User: The target is a translation elongation factor EFTu-like domain-containing protein.

Target sequence: MSNNHQANEGELVGRIVHYFDKIGVAVVKLEGTLAVGDKIRIRGGESTDFEQEVGSMEIDHKKIKKARQGDEVGMAVAEKVREGYKVYKI

Starting minibinder: GVNITKEDINEFKEEVKKKVPEGEDKPLLIDILDRLEKAVKSEDKEEIKESLMMLVFVGGLPFFKELRKAKSFEELDELFYKALEYIKNQ

Predicted structure:
Amino acid sequence: MSNNHQANEGELVGRIVHYFDKIGVAVVKLEGTLAVGDKIRIRGGESTDFEQEVGSMEIDHKKIKKARQGDEVGMAVAEKVREGYKVYKI
Amino acid sequence: GVNITKEDINEFKEEVKKKVPEGEDKPLLIDILDRLEKAVKSEDKEEIKESLMMLVFVGGLPFFKELRKAKSFEELDELFYKALEYIKNQ
Repeated sequence: MSNNHQANEGELVGRIVHYFDKIGVAVVKLEGTLAVGDKIRIRGGESTDFEQEVGSMEIDHKKIKKARQGDEVGMAVAEKVREGYKVYKI
Repeated sequence: GVNITKEDINEFKEEVKKKVPEGEDKPLLIDILDRLEKAVKSEDKEEIKESLMMLVFVGGLPFFKELRKAKSFEELDELFYKALEYIKNQ
């Protein structure tokens, strides 16, 4: 479970900095740690709010299992997202 | 606008055909380069930027962070030729 959890958000771990709609991949700039298998919640705009598991992460087209603050990672996302949306570890 | 020519894009396509393994990425990269050509013809800076970002992301090429931060045609032009030179030397 996330540290410093607030009832409705979890731990903020990153923000969407780009979304490739053609391939369904978001680029997330991390502000905390994230690992394959973590559960995340992505929220933004008027109506986007969904949960998913981190299935895989990539930096420079190489799969990684763990990422840390400052990394920009690519991951598949279950719904369309936009730049600025927040990513929480739950 | 940019200095990118159809001939430069064709050169990039030939490098992709030669150096990227058979799989889903090869035809996707060719399609991205077609998208780039169209964006260059229309002098659509944001579409040039998006196409280049996708090209380097899918292709595992450097310069994604630089492309995301680029604001001018001149920066986009420079980064295209850096990416072309990079793939030629793989």

All structures and outcomes here are computed predictions, not laboratory measurements.

The first design makes G60L in a binder loop, where the glycine only grazes target D60 and H61. What happens?

Model: The design is a poorer predicted binder, so the starting sequence remains the parent sequence. The variant cannot be placed reliably on the target, leaving the leucine's contacts unknown. The loop may need glycine's backbone freedom, or may lack room for a large side chain.

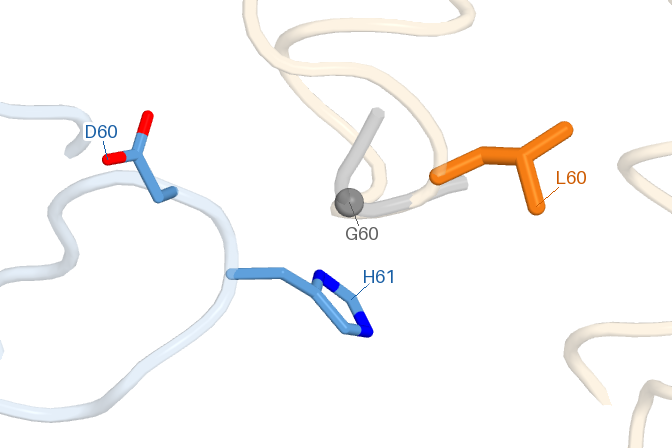
G60L laid onto the parent's pose near target D60 and H61, with the old residue gray, the new one orange and target residues blue. These views use one predicted model apiece and draw its polar contacts as dashes; a bond that most other predictions lack is treated as absent in the text.

User: Binder K17, in helix 1, has no consistent contact with the target. What does K17R do?

Model: Computed binding is essentially unchanged, and K17 stays. The arginine finds no lasting partner either. Elsewhere, binder E50 now rests against target F20, without any evident benefit.

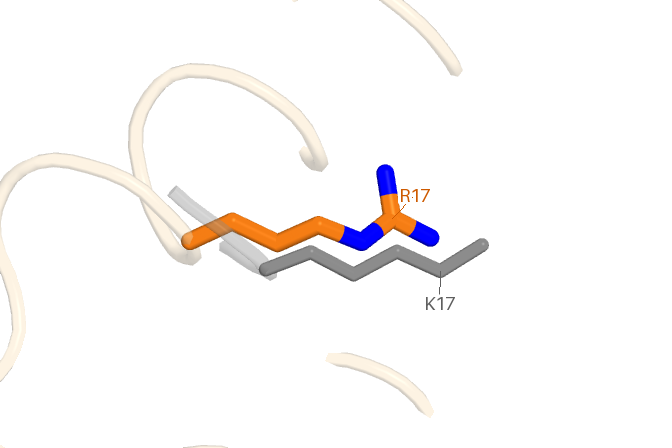
K17R, with no target residue near enough to draw.

User: In helix 3, binder V58 lightly brushes target I23 and H61. How does V58E fare?

Model: It scores below the parent sequence and is dropped. Its binding arrangement is too uncertain to read contacts from. One plausible cause is that glutamate, which prefers to be surrounded by water, is poorly suited to a spot beside the nonpolar target I23.

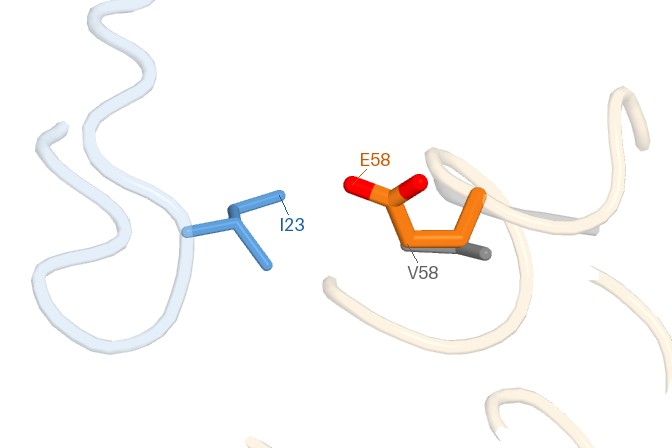
V58E beside target I23.

User: What about D77N in binder helix 5, where the aspartate has no regular partner on the target?

Model: The design scores level with the parent sequence, which keeps D77. Asparagine also stays out of the interface, so removing this negative charge seems to matter little.

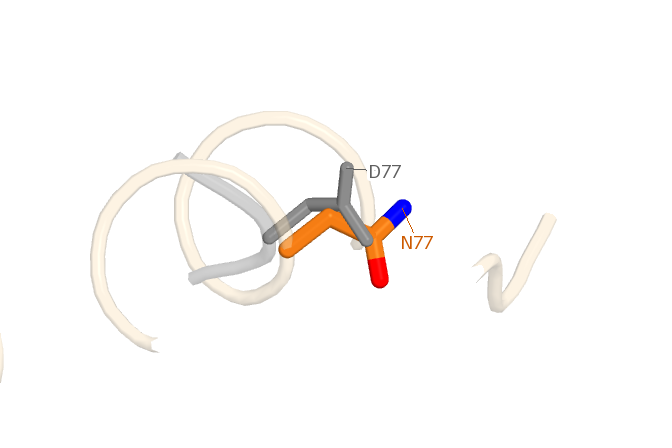
D77N, with no target residue within drawing range.

User: K41N removes a positive charge from binder helix 2, at a lysine that does not steadily touch the target. What is the result?

Model: The modelled interface holds steady, and the substitution is not carried forward. The shorter, neutral asparagine likewise forms no persistent contact, which probably explains the lack of effect.

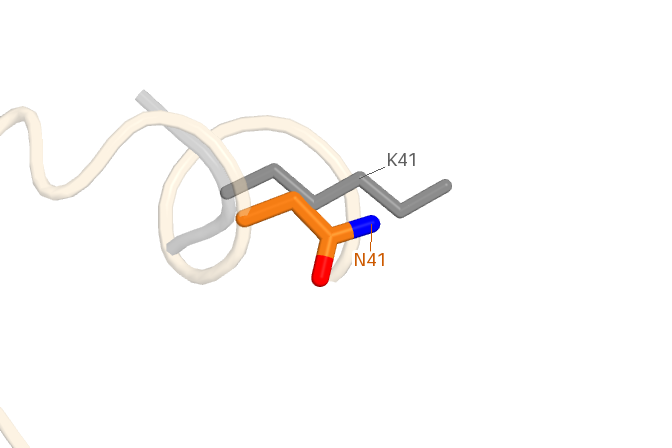
K41N, with no target residue close enough to show.

User: N3K adds a positive charge in the loop at the binder's N-terminus, where the asparagine makes no stable target contact. How does it compare?

Model: It is about as good a predicted binder as the parent sequence, so N3 remains. Lysine picks up no dependable contact, and a charge without a partner would be expected to add little.

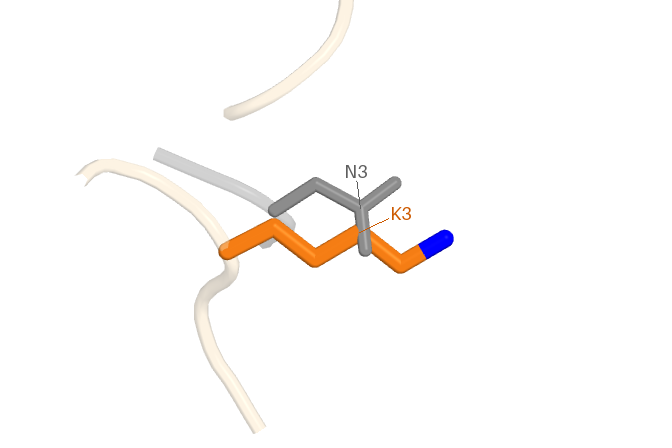
N3K, with no target residue nearby to draw.

User: Binder M53, in helix 3, lies against target H18 and F20. What follows from M53V?

Model: Computed binding goes down sharply, and M53 is retained. No trustworthy placement emerges for the variant. Methionine is long and flexible enough to mold itself against rings, whereas valine probably cannot reach as far. Valine also branches next to the backbone, which is less favorable in a helix.

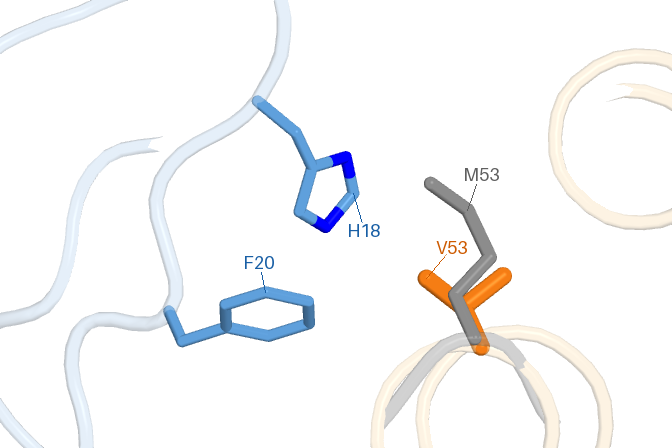
M53V with target H18 and F20.

User: In helix 4, binder R68 leans on target V17 and forms a salt bridge with target E72. What does R68E do?

Model: The modelled interface deteriorates, so the parent sequence keeps R68. Glutamate loses the salt bridge and only skims V17. Binder E50 also settles against target F20 and comes near the similarly charged target D21. The likeliest cost is the loss of both arginine interactions, perhaps compounded by repulsion between acidic groups.

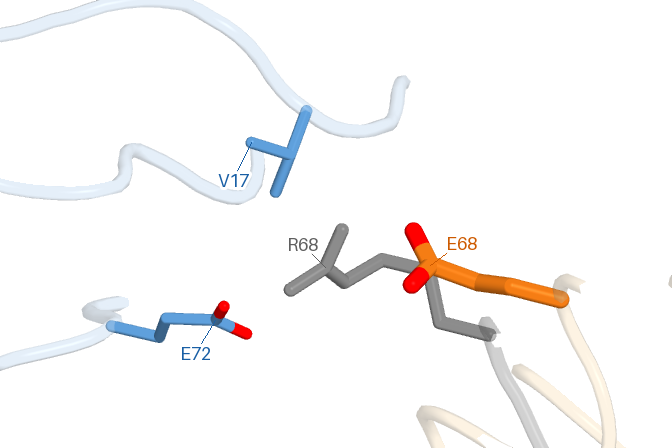
R68E with target V17 and E72.

User: Binder M54, in helix 3, sits against target F20 and K22. How does M54L turn out?

Model: This design is a much better predicted binder and becomes the parent sequence. Leucine keeps both contacts and adds target I23. Its compact, branched side chain probably fills this nonpolar patch more snugly, and it has less flexibility to lose on binding than methionine does.

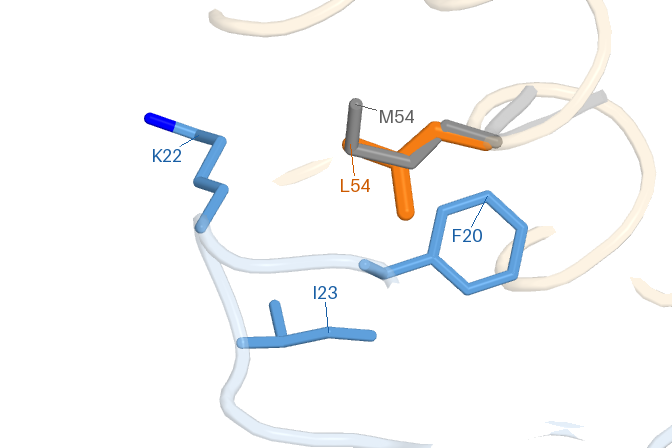
M54L with target F20, K22 and I23.

User: On that background, what about L52I? Binder L52 is also in helix 3 but has no sustained contact with the target.

Model: Computed binding stays about where it was, and L52 is kept. Isoleucine does not engage the target either. Exchanging similar hydrophobic side chains appears to be tolerated here, even right next to interface residues.

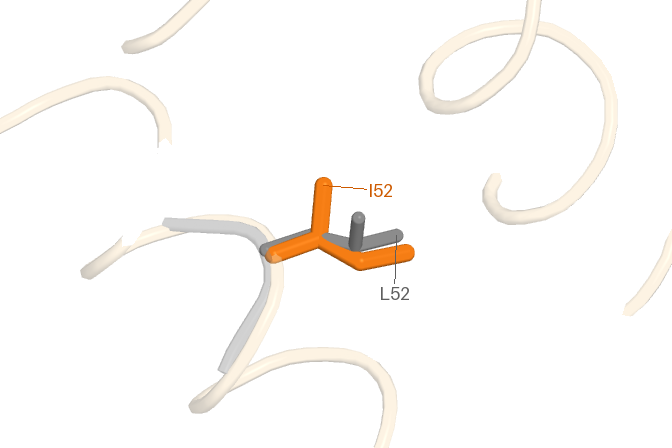
L52I, with no target residue close enough to appear.

User: Further along helix 3, binder F57 now nestles against target F20, I23, V25, V27 and G74. What happens with F57L?

Model: The design scores far below the parent sequence and is set aside. Its position on the target is uncertain, so no leucine contacts can be assigned. The broad phenyl ring presumably spans this hydrophobic surface in a way the smaller leucine cannot. The side chain that suits binder position 54 is therefore no general solution for nonpolar sites.

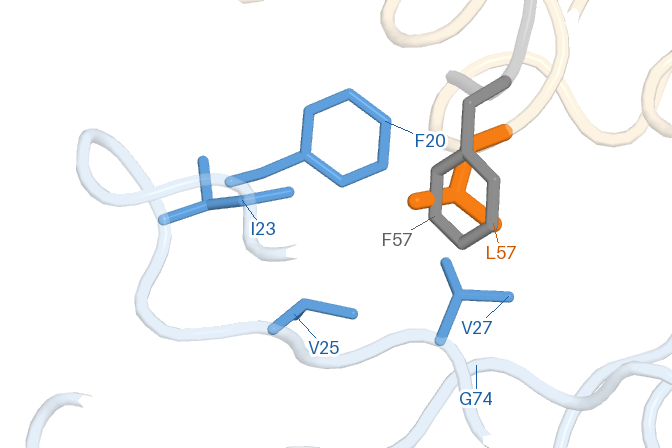
F57L with target F20, I23, V25, V27 and G74.

User: Binder R35, in helix 2, makes only glancing contact with target K22. What is the effect of R35D?

Model: The modelled interface improves, and R35D joins M54L in the parent sequence. The aspartate forms a salt bridge with K22. Reversing the charge likely turns a repulsion between two positive side chains into an attraction.

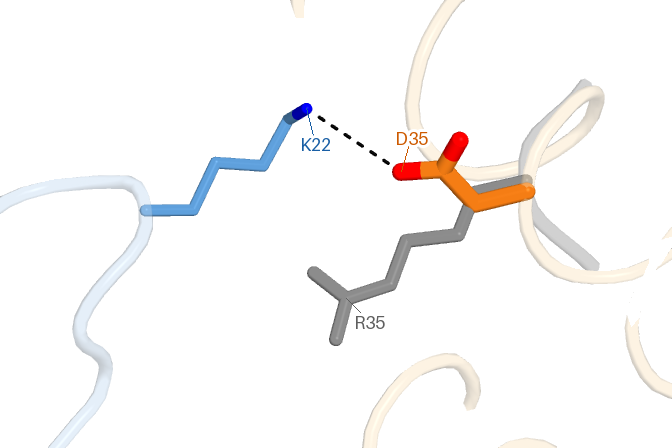
R35D beside target K22.

User: In this parent sequence, the binder's loop residue G60 just brushes target H61. How does G60Y do?

Model: Computed binding goes down, and glycine stays. Tyrosine does pack against H61, but the hydrogen bond between that histidine and the backbone of binder V58 disappears. The new packing may not repay that loss. Together with G60L, this suggests that the loop accommodates bulky replacements poorly.

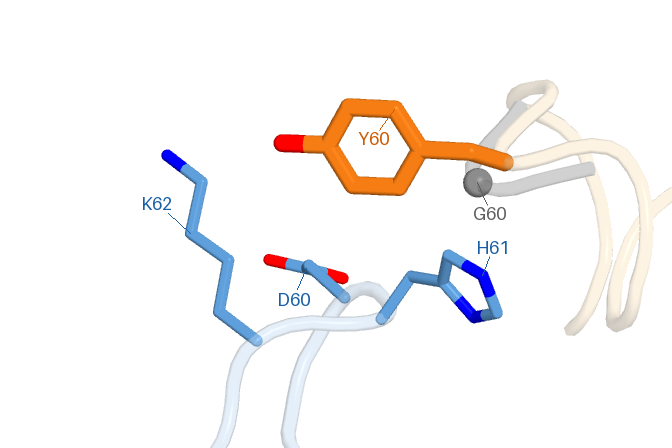
G60Y with target D60, H61 and K62.

User: Binder E50, in helix 3, hydrogen-bonds to target H18 and rests on target F20. What comes of E50Y?

Model: It is a poorer predicted binder, so E50 is retained. Tyrosine keeps the F20 contact and hydrogen-bonds to the side chain of target D21 and the backbone of target D21 and K22. However, the H18 bond is gone, and binder L28 no longer touches target I23. Those losses may outweigh the gains, particularly as new hydrogen bonds at an exposed site often just replace bonds to water.

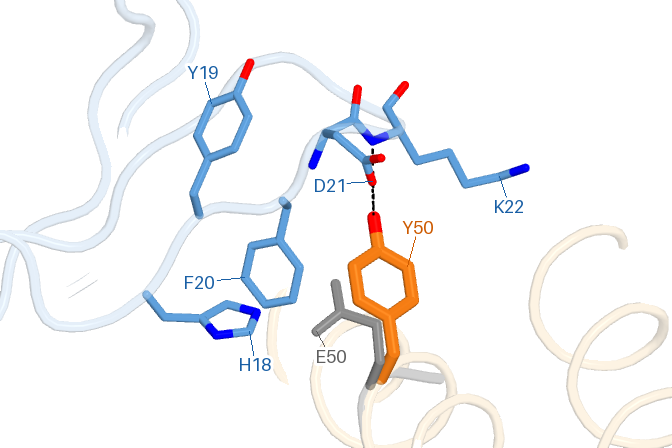
E50Y with target H18, Y19, F20, D21 and K22.

User: What does M53K do to the binder's helix 3 site, where methionine still contacts target H18 and F20?

Model: The design scores below the parent sequence and is not adopted. Lysine reaches both rings, while binder F64 gains contact with H18 and binder E50 loses contact with F20. Its long chain can mimic methionine's shape, but partly burying a charged tip is probably costly. Alongside the larger drop with valine, this suggests the position needs both reach and nonpolar character.

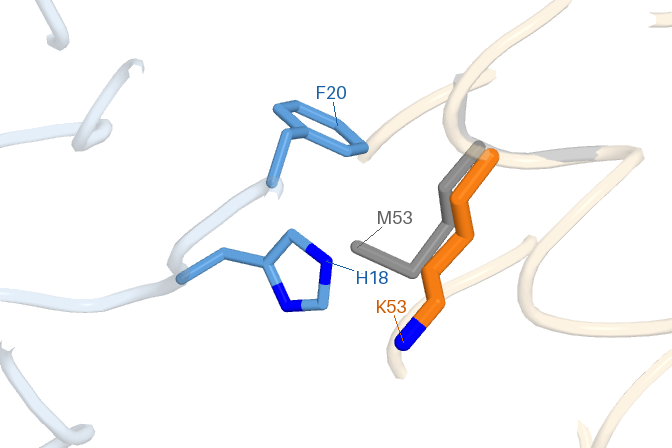
M53K with target H18 and F20.

User: Binder F64, in helix 4, presses against target F20 and V27. How does F64Y compare?

Model: Predicted binding is much the same, and the parent sequence keeps F64. Tyrosine holds on to F20 but not V27. Binder F57 also loses touch with V27, while binder I32 gains contact with target K22. These shifts may offset one another, and the added hydroxyl seems to be tolerated.

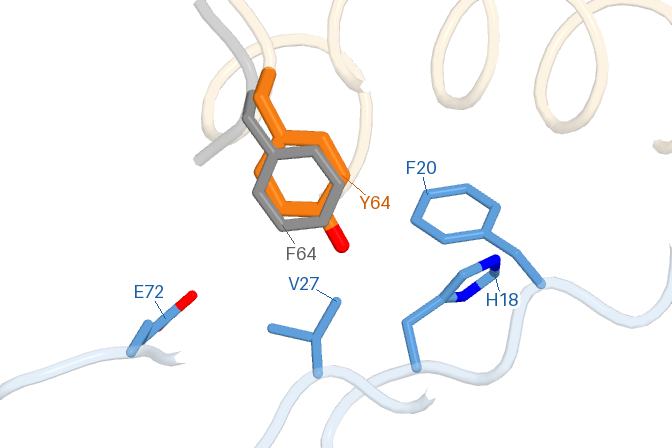
F64Y with target H18, F20, V27 and E72.

User: Which design comes out best overall?

Model: The one carrying M54L and R35D. It is a much better predicted binder than the starting sequence, and its interface is modelled with confidence.

Final sequence: GVNITKEDINEFKEEVKKKVPEGEDKPLLIDILDDLEKAVKSEDKEEIKESLMLLVFVGGLPFFKELRKAKSFEELDELFYKALEYIKNQ

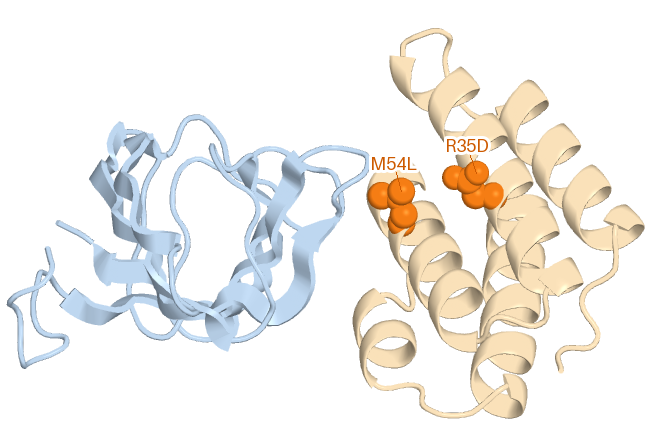
The whole final complex, with the target pale blue, the binder pale orange and the side chains changed by M54L and R35D as orange spheres.

User: What does this target want from a binder?

Model: The predictions favor a closely fitted hydrophobic center around target F20, I23, V25 and V27. Binder helix 3 supplies most of it, with a long nonpolar methionine at 53, a leucine at 54 and an aromatic ring at 57. Binder L28 adds packing against target I23, and position 64 accepts either phenylalanine or tyrosine.

Around that center, they favor complementary charges. Target K22 pairs with binder D35 and, in the final model, D31, while target E72 forms a salt bridge with binder R68 and touches binder K65. Hydrogen bonds complete the rim, linking binder E50 to target H18, and binder D25 and the V58 backbone to target H61. The roles of binder D25, L28, D31 and K65 rest on modelled contacts alone, since no substitution tests them.

In the binder, the predictions argue against shorter side chains at 53 or 57, lysine at 53, glutamate at 58 or 68, tyrosine at 50 and bulk in place of G60. The substitutions away from the interface make little difference. Computed binding goes up with a better fit or a matched charge, whereas new contacts that displace existing ones can leave it lower.